The target was the C-terminal domain-containing protein of an M10 family metallopeptidase from an unclassified Arsenophonus, and the binder was a nanobody. The structures and the binding outcomes described here all came from a predictive model, not from measurement.

Target sequence: MRTGPVERNIFVYLSFEDSKSSAPDRIMDFQTGEDKIDLSCLNKILYDNYSGQHILNFVNDFDRKPGEMKIIYDPVSHWSRLLINTNNDDISDFAIDIYGYVNKFTDFILNQ

Starting nanobody sequence: QVQLQESGGGLVQAGGSLRVSCAASGRTSSILDMAWFRQAPGKEREFLAAMDSYGYANYGDSVRGRFTISRDYAKNSVDLQLDGLRPEDTAVYYCAAVVRLTRVTSGQFNIYWGQGTQVTVSS

In silico complex, binder last:
């Protein structure tokens, strides 16, 4: 549990190797609306790798397109799982486990 | 290819209630989440509430317990019931939606915004 004044943390991911789905990073005590997940470097890598044809975008279900990003929140456990598909299959190569709800409108940095 | 139109704003006395509505048109089958924000003059845009495709609602701290979000998935609309209004709730209220991309064209996180509806709370 955090104590003291509200802190705003930015969780920065520089490479898709930073949080592979086989061993995902875990963010504890995520503060919805205050903390940010910075995926801007990943978005640029994706953009460059696919000649500007693919960027990160939210989906509910993967459809074999690089850049598809899904968030699954379990209100019983309070864990969220962020999944990113980096290639043309339906298997996520990047994942982050997050204790807390993540607000799609406020909690991401996708561009510098 | 999604258009959002807010309605229901107006003038109301402190302690009163108002319902703002947002209707979506265009590629509405691609809408995932819908949300309400507000912006008062000289302030940053403030998150109020969102509801995902499955009915889960999330509220900003300043309005929890006073405002209620609801969606009509068949009509592709989202409403915000504003109860216990105070003069500090005076702002332009904006609808927003997360929309699945069918084609990458702009390189941006795909959130669409309405033009807003004014809510004014008199003391």

Residues are numbered sequentially along each chain, not by an antibody scheme.

The site posed a mixed chemical problem. One target loop, I55 to N60, offered greasy side chains (I55, F58, V59) set among asparagines. Beside it, K104 carried a positive charge next to the aromatic ring of F105, and Y73 and Y101 added two more rings. A binder therefore had to cover oily surface, satisfy polar groups and answer a charge, all within one footprint. In the starting model, D33 in CDR1 formed a salt bridge with target K104, while L32 lay against F58 and V59. In CDR2, S53 hydrogen-bonded to N60, and Y56 met Y73 and Y101. CDR3 supplied V98 against F58, K104 and F105, L101 against I55 and N57, and V104 against Q53, H54 and I55. The starting nanobody was the first template, and each round combined several mutations.

Round 1: V98L, R100Q, G107H

All three mutations fell in CDR3. V98 touched target F58, K104 and F105. R100 lay on V59, hydrogen-bonded to the backbone of D61 and formed a salt bridge with E68. G107 came only marginally near N111. Binding outlook for the combination: likely positive, and it became the template. L98 kept all of V98's contacts, and its longer side chain may have covered the greasy surface more fully. Q100 kept only V59, H107 made no lasting contact, and binder Y54 now rested on N60. The contacts do not explain why losing the E68 salt bridge was tolerated.

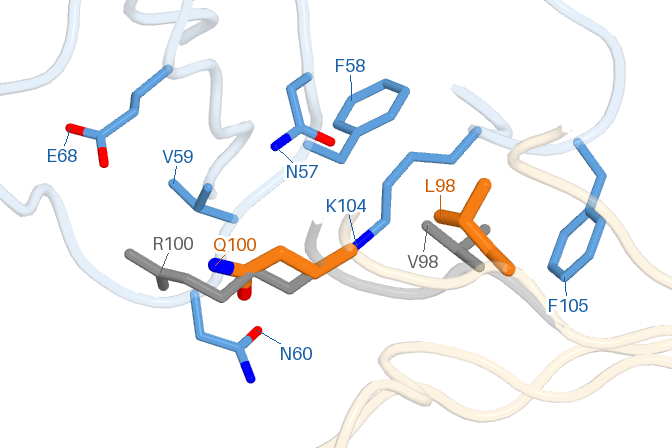
R100Q and V98L, with old side chains in gray, new ones in orange and target residues including V59, E68, K104 and F105 in blue. Each close-up shows one of several predicted models, with close polar atoms joined by dashes; the description keeps to bonds found in a majority of the models.

Round 2: Y54D, L101A

In CDR2, Y54 rested on target N60. In CDR3, L101 lay against N57 and hydrogen-bonded to it through its own backbone. Honestly, the double mutant looked like a predicted step backward, so the template stood. D54 lost N60, and A101 kept only a marginal approach to N57. Both replacements were smaller, which probably left less surface in contact.

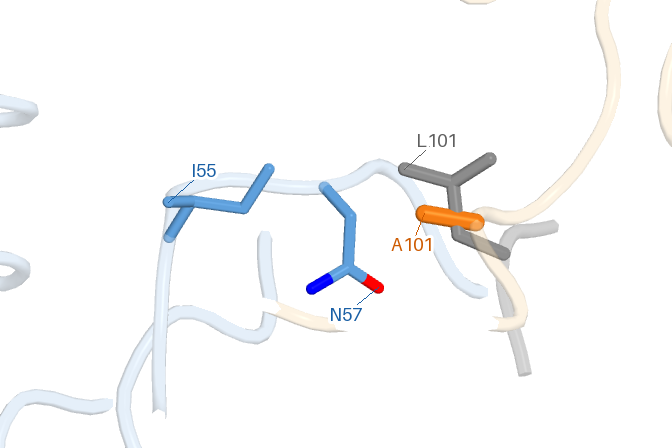
L101A beside target residues I55 and N57.

Round 3: A35Y, V99I, L101S

A35, in CDR1, sat against target F105. V99 made slight contact with N57, and L101 both packed against N57 and bonded to it through its backbone. In the triple variant, the binder's hold on the target was predicted to be much weaker, and the template was kept. The model could not place the new side chains with confidence. A plausible reason is that tyrosine was too bulky for the space alanine had occupied beside F105, though the round did not separate the three mutations.

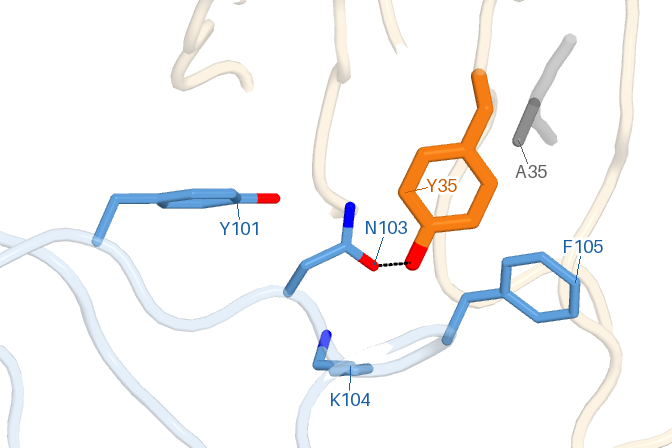
A35Y near target residues Y101, N103, K104 and F105.

Round 4: Y54H, L101N

The same two positions as in round 2 were changed, this time to polar side chains. Y54 still began on target N60, and L101 on N57 with its backbone hydrogen bond. Binding outlook for the pair: likely negative; the template did not change. H54 and N101 each kept only a faint contact with their former partners, while binder F109 gained L110. Asparagine probably replaced leucine's greasy surface poorly.

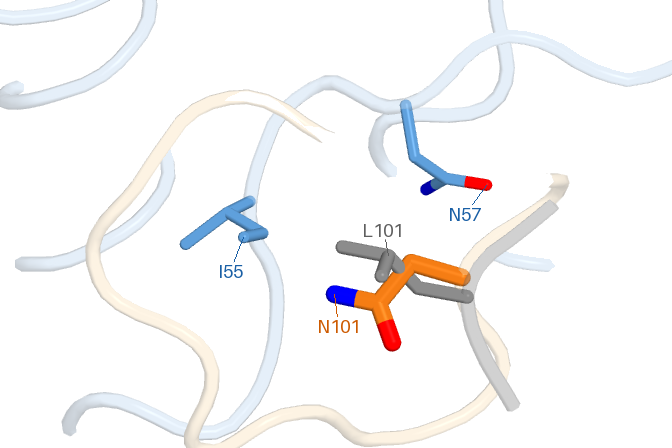
L101N beside target residues I55 and N57.

Round 5: A35R, V104I

A35 again started against target F105, and V104, in CDR3, against Q53, H54 and I55. Honestly, the A35R and V104I mutant looked like a large step backward in the prediction, and it was not carried forward. Neither new side chain had a reliable position. Arginine is long and charged, so it was probably a poor substitute for a small alanine beside an aromatic ring.

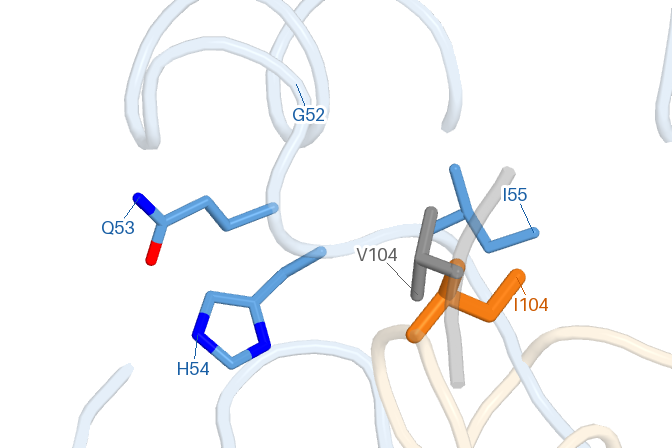
V104I, with the variant laid onto the earlier design's pose, near target residues Q53, H54 and I55.

Round 6: L32Q, L98E, Q100E, V104S

L32 covered target F58. L98 touched F58, K104 and F105, Q100 lay on V59, and V104 met Q53, H54 and I55. In this four-mutation variant, the binder's hold on the target was predicted to be much weaker, and the template remained. No confident arrangement emerged for any of the four. The likely reason is that polar or charged groups had replaced three greasy side chains at an oily surface.

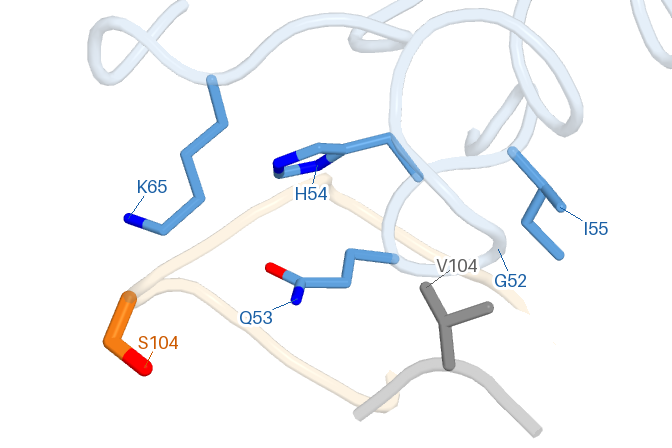
V104S, with the variant laid onto the earlier design's pose, near target residues including Q53, H54 and I55.

Round 7: D33E, V104F

D33 formed its salt bridge with target K104 and also touched F105. V104 held Q53, H54 and I55. Binding outlook for D33E with V104F: likely negative, leaving the template in place. E33 preserved both the salt bridge and the F105 contact, as its matching charge would allow. F104 lost all three of its partners, and contacts from A50, Y54 and Y56 disappeared as well. The larger phenylalanine probably did not fit where valine had.

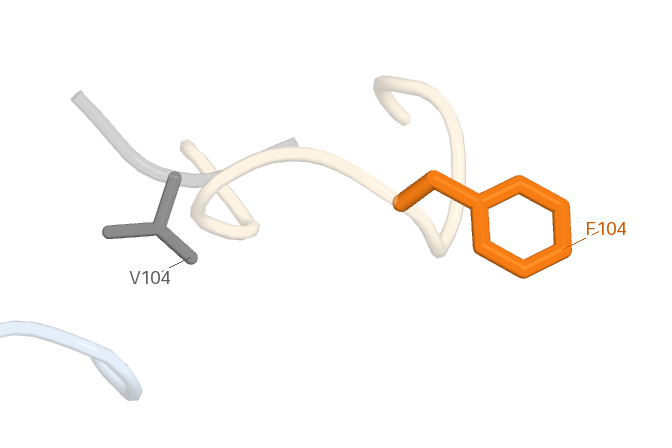
V104F, with the old binder laid onto the new pose; no target residue is close enough to be drawn.

Round 8: L32A, L98T

L32 lay on target F58, and L98 spanned F58, K104 and F105. Honestly, the L32A and L98T mutant looked like a large predicted step backward, so the previous template was retained. The model offered no dependable placement for either residue. Both mutations trimmed greasy surface that had faced F58, which probably weakened that patch.

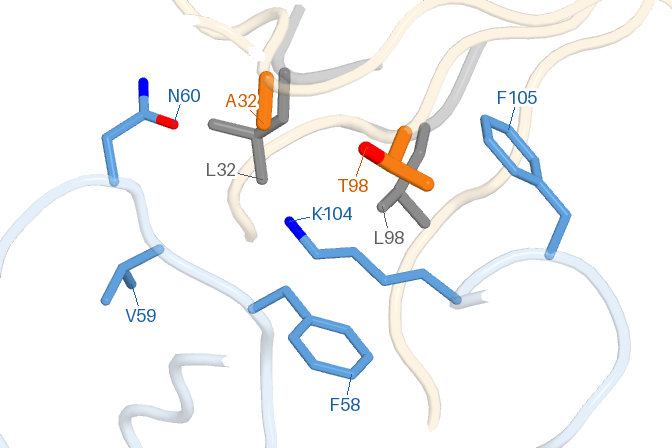
L98T and L32A near target residues F58, V59, N60, K104 and F105.

Round 9: D33Y, V104L, I111V

D33 carried the salt bridge to target K104 and touched F105. V104 met Q53, H54 and I55, and I111, late in CDR3, lay on F105. In the triple variant, the binder's hold on the target was predicted to be much weaker, and the template was unchanged. None of the new side chains could be positioned confidently. Tyrosine has no negative charge to offer K104, which is a likely part of the loss.

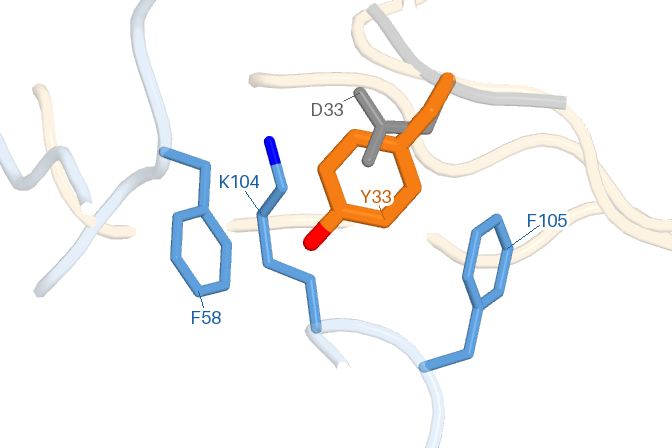
D33Y, with the variant laid onto the earlier design's pose, near target residues F58, K104 and F105.

Round 10: D33A, Y56R, L98Y

D33 paired with target K104 and touched F105. Y56 lay against Y73, P75 and Y101, and L98 against F58, K104 and F105. Binding outlook for the three together: likely strongly negative, so they were dropped. Their placements were too uncertain to read. As in the previous round, the negative charge opposite K104 was gone, a probable contributor.

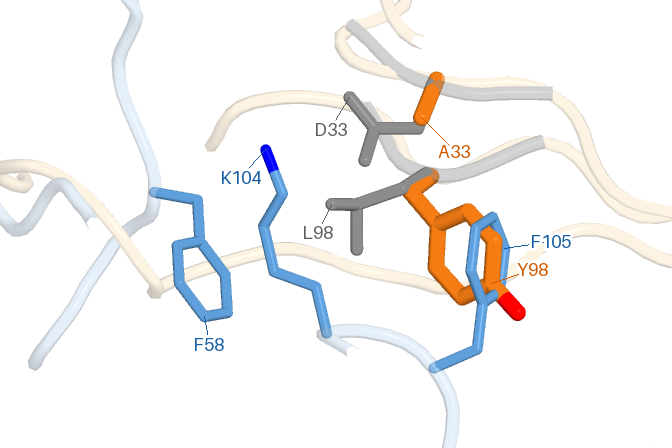
L98Y and D33A, with the variant laid onto the earlier design's pose, near target residues F58, K104 and F105.

Round 11: L32G, S53T, Y56W, V104I

L32 covered target F58, S53 hydrogen-bonded to N60, Y56 met Y73, P75 and Y101, and V104 met Q53, H54 and I55. Honestly, the quadruple mutant looked like a large step backward by prediction, and the template stayed. This time the pose was readable. I104 kept all three of valine's partners, and W56 kept Y73 and Y101. G32 and T53, however, only grazed N60. Glycine has no side chain with which to cover F58, so L32G may have contributed.

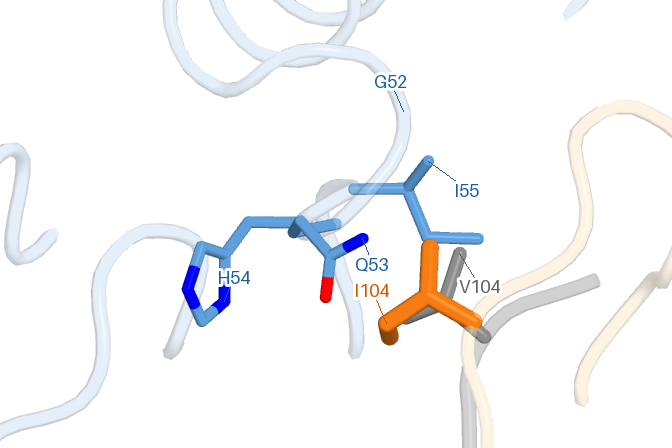
V104I near target residues G52, Q53, H54 and I55.

Round 12: A50I, V104P

A50, in CDR2, touched target F105, and V104 touched Q53, H54 and I55. In the A50I and V104P variant, the binder's hold on the target was predicted to be stronger, and this design became the template. I50 reached Y101 as well as F105, probably because it offered more greasy surface than alanine. P104 shifted to I55 and N57. Binder D52 gained a hydrogen bond to Y101, while Y54 no longer rested on N60. The two mutations were not tested apart.

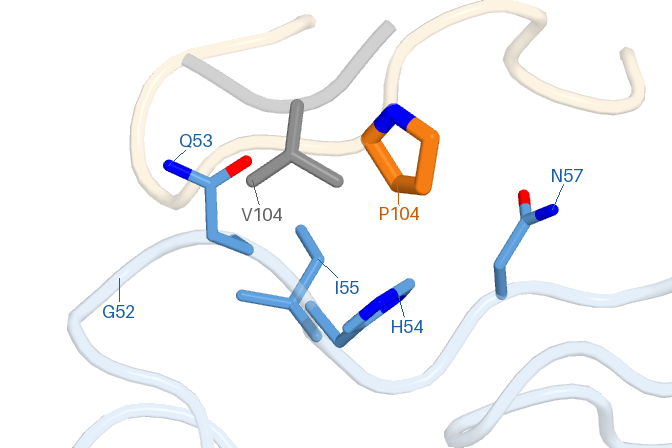
V104P near target residues G52, Q53, H54, I55 and N57.

Round 13: D33Y, Y56L

D33 held target K104 by salt bridge and contact, and also touched F105. Y56 lay against Y73, P75 and Y101. Binding outlook for D33Y with Y56L: likely strongly negative; the template carried on unaltered. No trustworthy pose was available for either residue. The loss of negative charge opposite K104 again offers a reasonable, though unisolated, explanation.

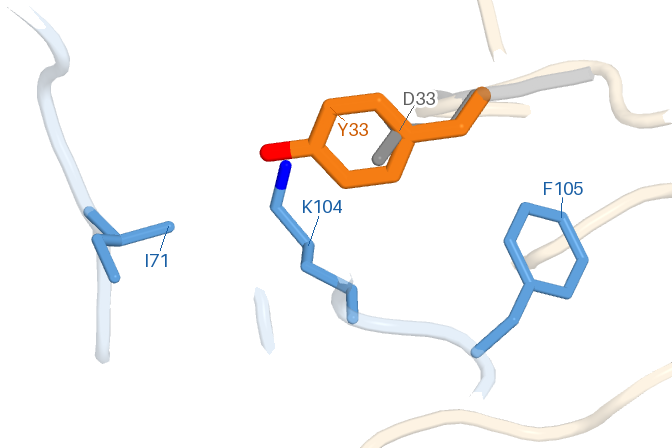
D33Y, with the variant laid onto the earlier design's pose, near target residues I71, K104 and F105.

Round 14: I50A, N58D, P104T

I50 touched target Y101 and F105, N58 touched Y101, and P104 touched I55 and N57. Honestly, the triple mutant looked like a step backward in the prediction, so the template held. A50 kept F105 but lost Y101, D58 kept Y101, and T104 exchanged its contacts for a hydrogen bond to the backbone of Q53. The D52 bond to Y101 also vanished. The smaller alanine probably gave up useful greasy surface.

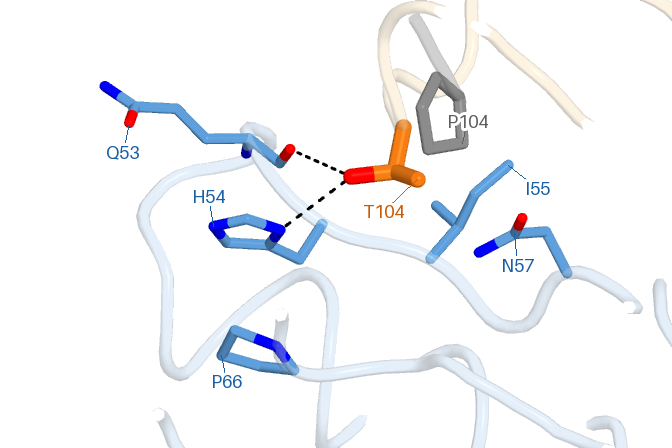
P104T near target residues Q53, H54, I55, N57 and P66.

Round 15: D33G, N58F, I111L

D33 formed the salt bridge with target K104 and touched F105, N58 lay on Y101, and I111 on F105. In this variant, the binder's hold on the target was predicted to be much weaker, and the template was kept. F58 of the binder reached T32 as well as Y101, and L111 stayed on F105. G33 merely skimmed F105. With those two contacts intact, the missing salt bridge is the likeliest cause.

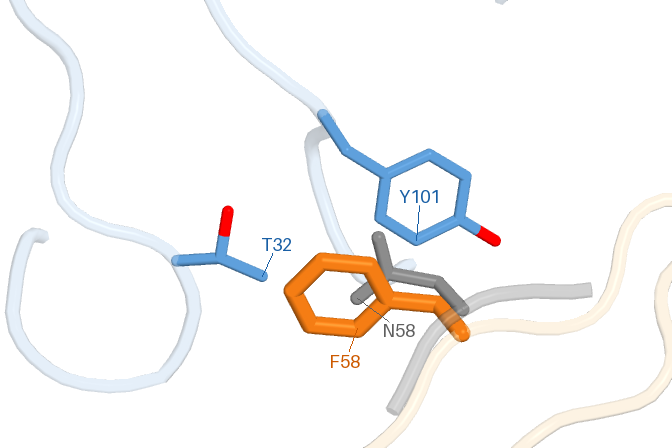
N58F near target residues T32 and Y101.

Round 16: L101A, S106K, Q108G, N110Y

All four mutations lay in CDR3. L101 hydrogen-bonded to target N57 through its backbone, and S106 touched Y47. Q108 and N110 had no stable partner. Binding outlook for the set: likely positive, and it became the template. A101 lost its bond, K106 came only loosely near I55, and Y110 still touched nothing lasting. G108 formed a backbone-to-backbone hydrogen bond with F58, and binder F109 moved onto F58, where L98 no longer sat. These new contacts may have repaid the losses, but the round did not show which mutation mattered.

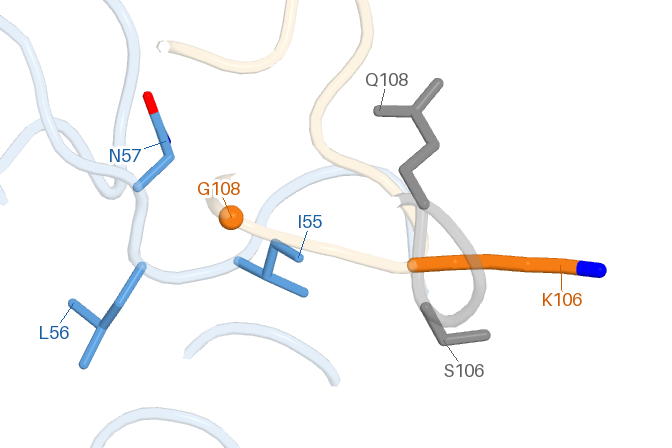
Q108G and S106K, with the old binder laid onto the new pose, near target residues I55, L56 and N57.

Round 17: I50A, Q100E, T105S, G108Q

I50 touched target Y101 and F105, and Q100 touched V59. T105 made weak contact with Y47, G52, Q53 and I55, and G108 held its backbone bond to F58. Honestly, the quadruple mutant looked like a large predicted step backward, and the template was not replaced. A50 lost Y101, E100 kept V59, and S105 retained only slight contact with Y47 and I55. Q108 lost the F58 bond. D52's bond to Y101 went too. The smaller A50 probably covered less of the aromatic surface.

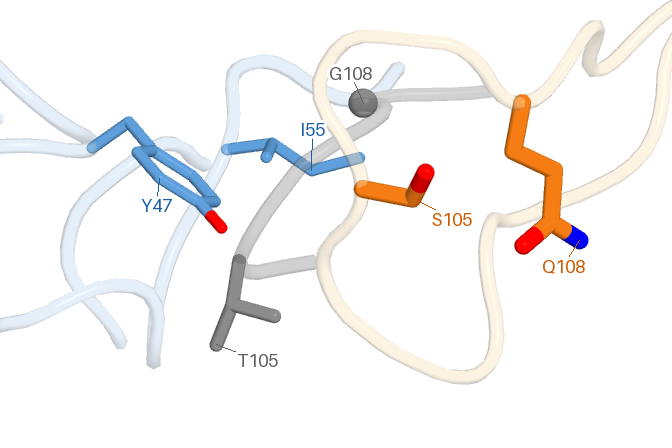
G108Q and T105S, with the old binder laid onto the new pose, near target residues Y47 and I55.

Round 18: Y56E, Q100W, G108H

Y56 lay against target Y73 and P75, Q100 on V59, and G108 was bonded to F58 backbone to backbone. In the triple variant, the binder's hold on the target was predicted to be much weaker, so the template survived. The new residues had no confident placement. Glutamate put a charge where an aromatic ring had met Y73 and P75, a probable mismatch.

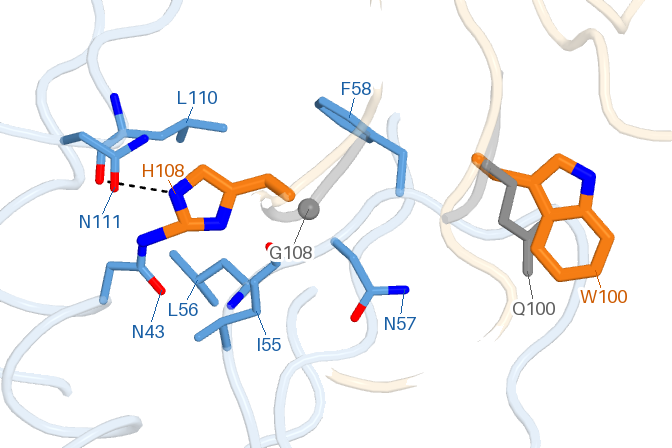
G108H and Q100W near target residues including I55, N57, F58 and L110.

Round 19: L32N, Y54V

L32 covered target F58, and the side chain of Y54 hydrogen-bonded to the backbone of N60. Binding outlook for L32N with Y54V: likely strongly negative, and the template stood. N32 gained hydrogen bonds to N60 and K104 but gave up F58. V54 touched nothing steadily, as expected of a side chain that cannot hydrogen-bond. The bonds from D52 to Y101 and S53 to N60 were also lost.

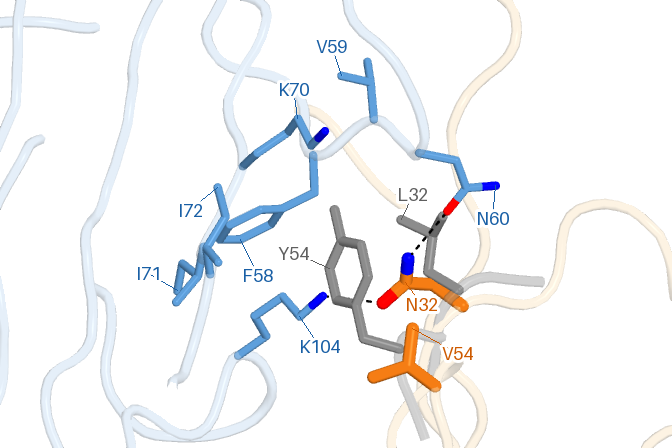
L32N and Y54V near target residues including F58, V59, N60 and K104.

The best design

The best design was the template set in round 16, predicted to bind far better than the starting nanobody. It carried A50I, V98L, R100Q, L101A, V104P, S106K, G107H, Q108G and N110Y.

Final nanobody sequence: QVQLQESGGGLVQAGGSLRVSCAASGRTSSILDMAWFRQAPGKEREFLAIMDSYGYANYGDSVRGRFTISRDYAKNSVDLQLDGLRPEDTAVYYCAALVQATRPTKHGFYIYWGQGTQVTVSS

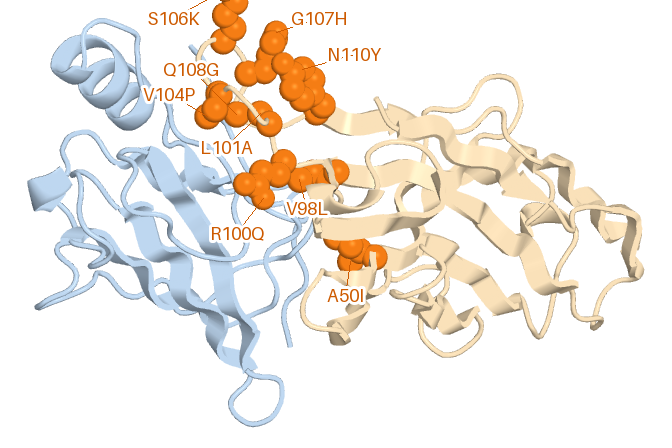
The whole final complex, with the target in pale blue, the binder in pale orange and the side chains that differ from the start as orange spheres.

What this target wants from a binder

The predictions favored an acid at position 33, facing target K104. Every uncharged replacement fell in a far weaker design, and although glutamate kept the salt bridge, its round also lost ground. They favored leucine at 32 and 98, over the greasy and aromatic surface of F58 and F105; polar, charged or trimmed side chains there accompanied large losses. Position 35 seemed to need a small residue, since tyrosine and arginine both appeared in much weaker designs.

In CDR2, isoleucine at 50 was favored over alanine, and tyrosine at 54 and 56 over everything tried. Even tryptophan at 56, which kept two of its contacts, came in a losing combination.

CDR3 was more dependent on context. Proline at 104 appeared in a gain, while isoleucine, leucine, phenylalanine, serine and threonine appeared only in losses. Alanine at 101 accompanied one loss and one gain, so leucine there was not essential. Glutamine at 100 and glycine at 108 were kept, and their later replacements all came in losing rounds. Because mutations always arrived together, these are preferences to test singly, not settled rules. The safest course is to keep the acid opposite K104 and the greasy cover over F58 and F105, and to avoid bulk at 35 and charge at 98.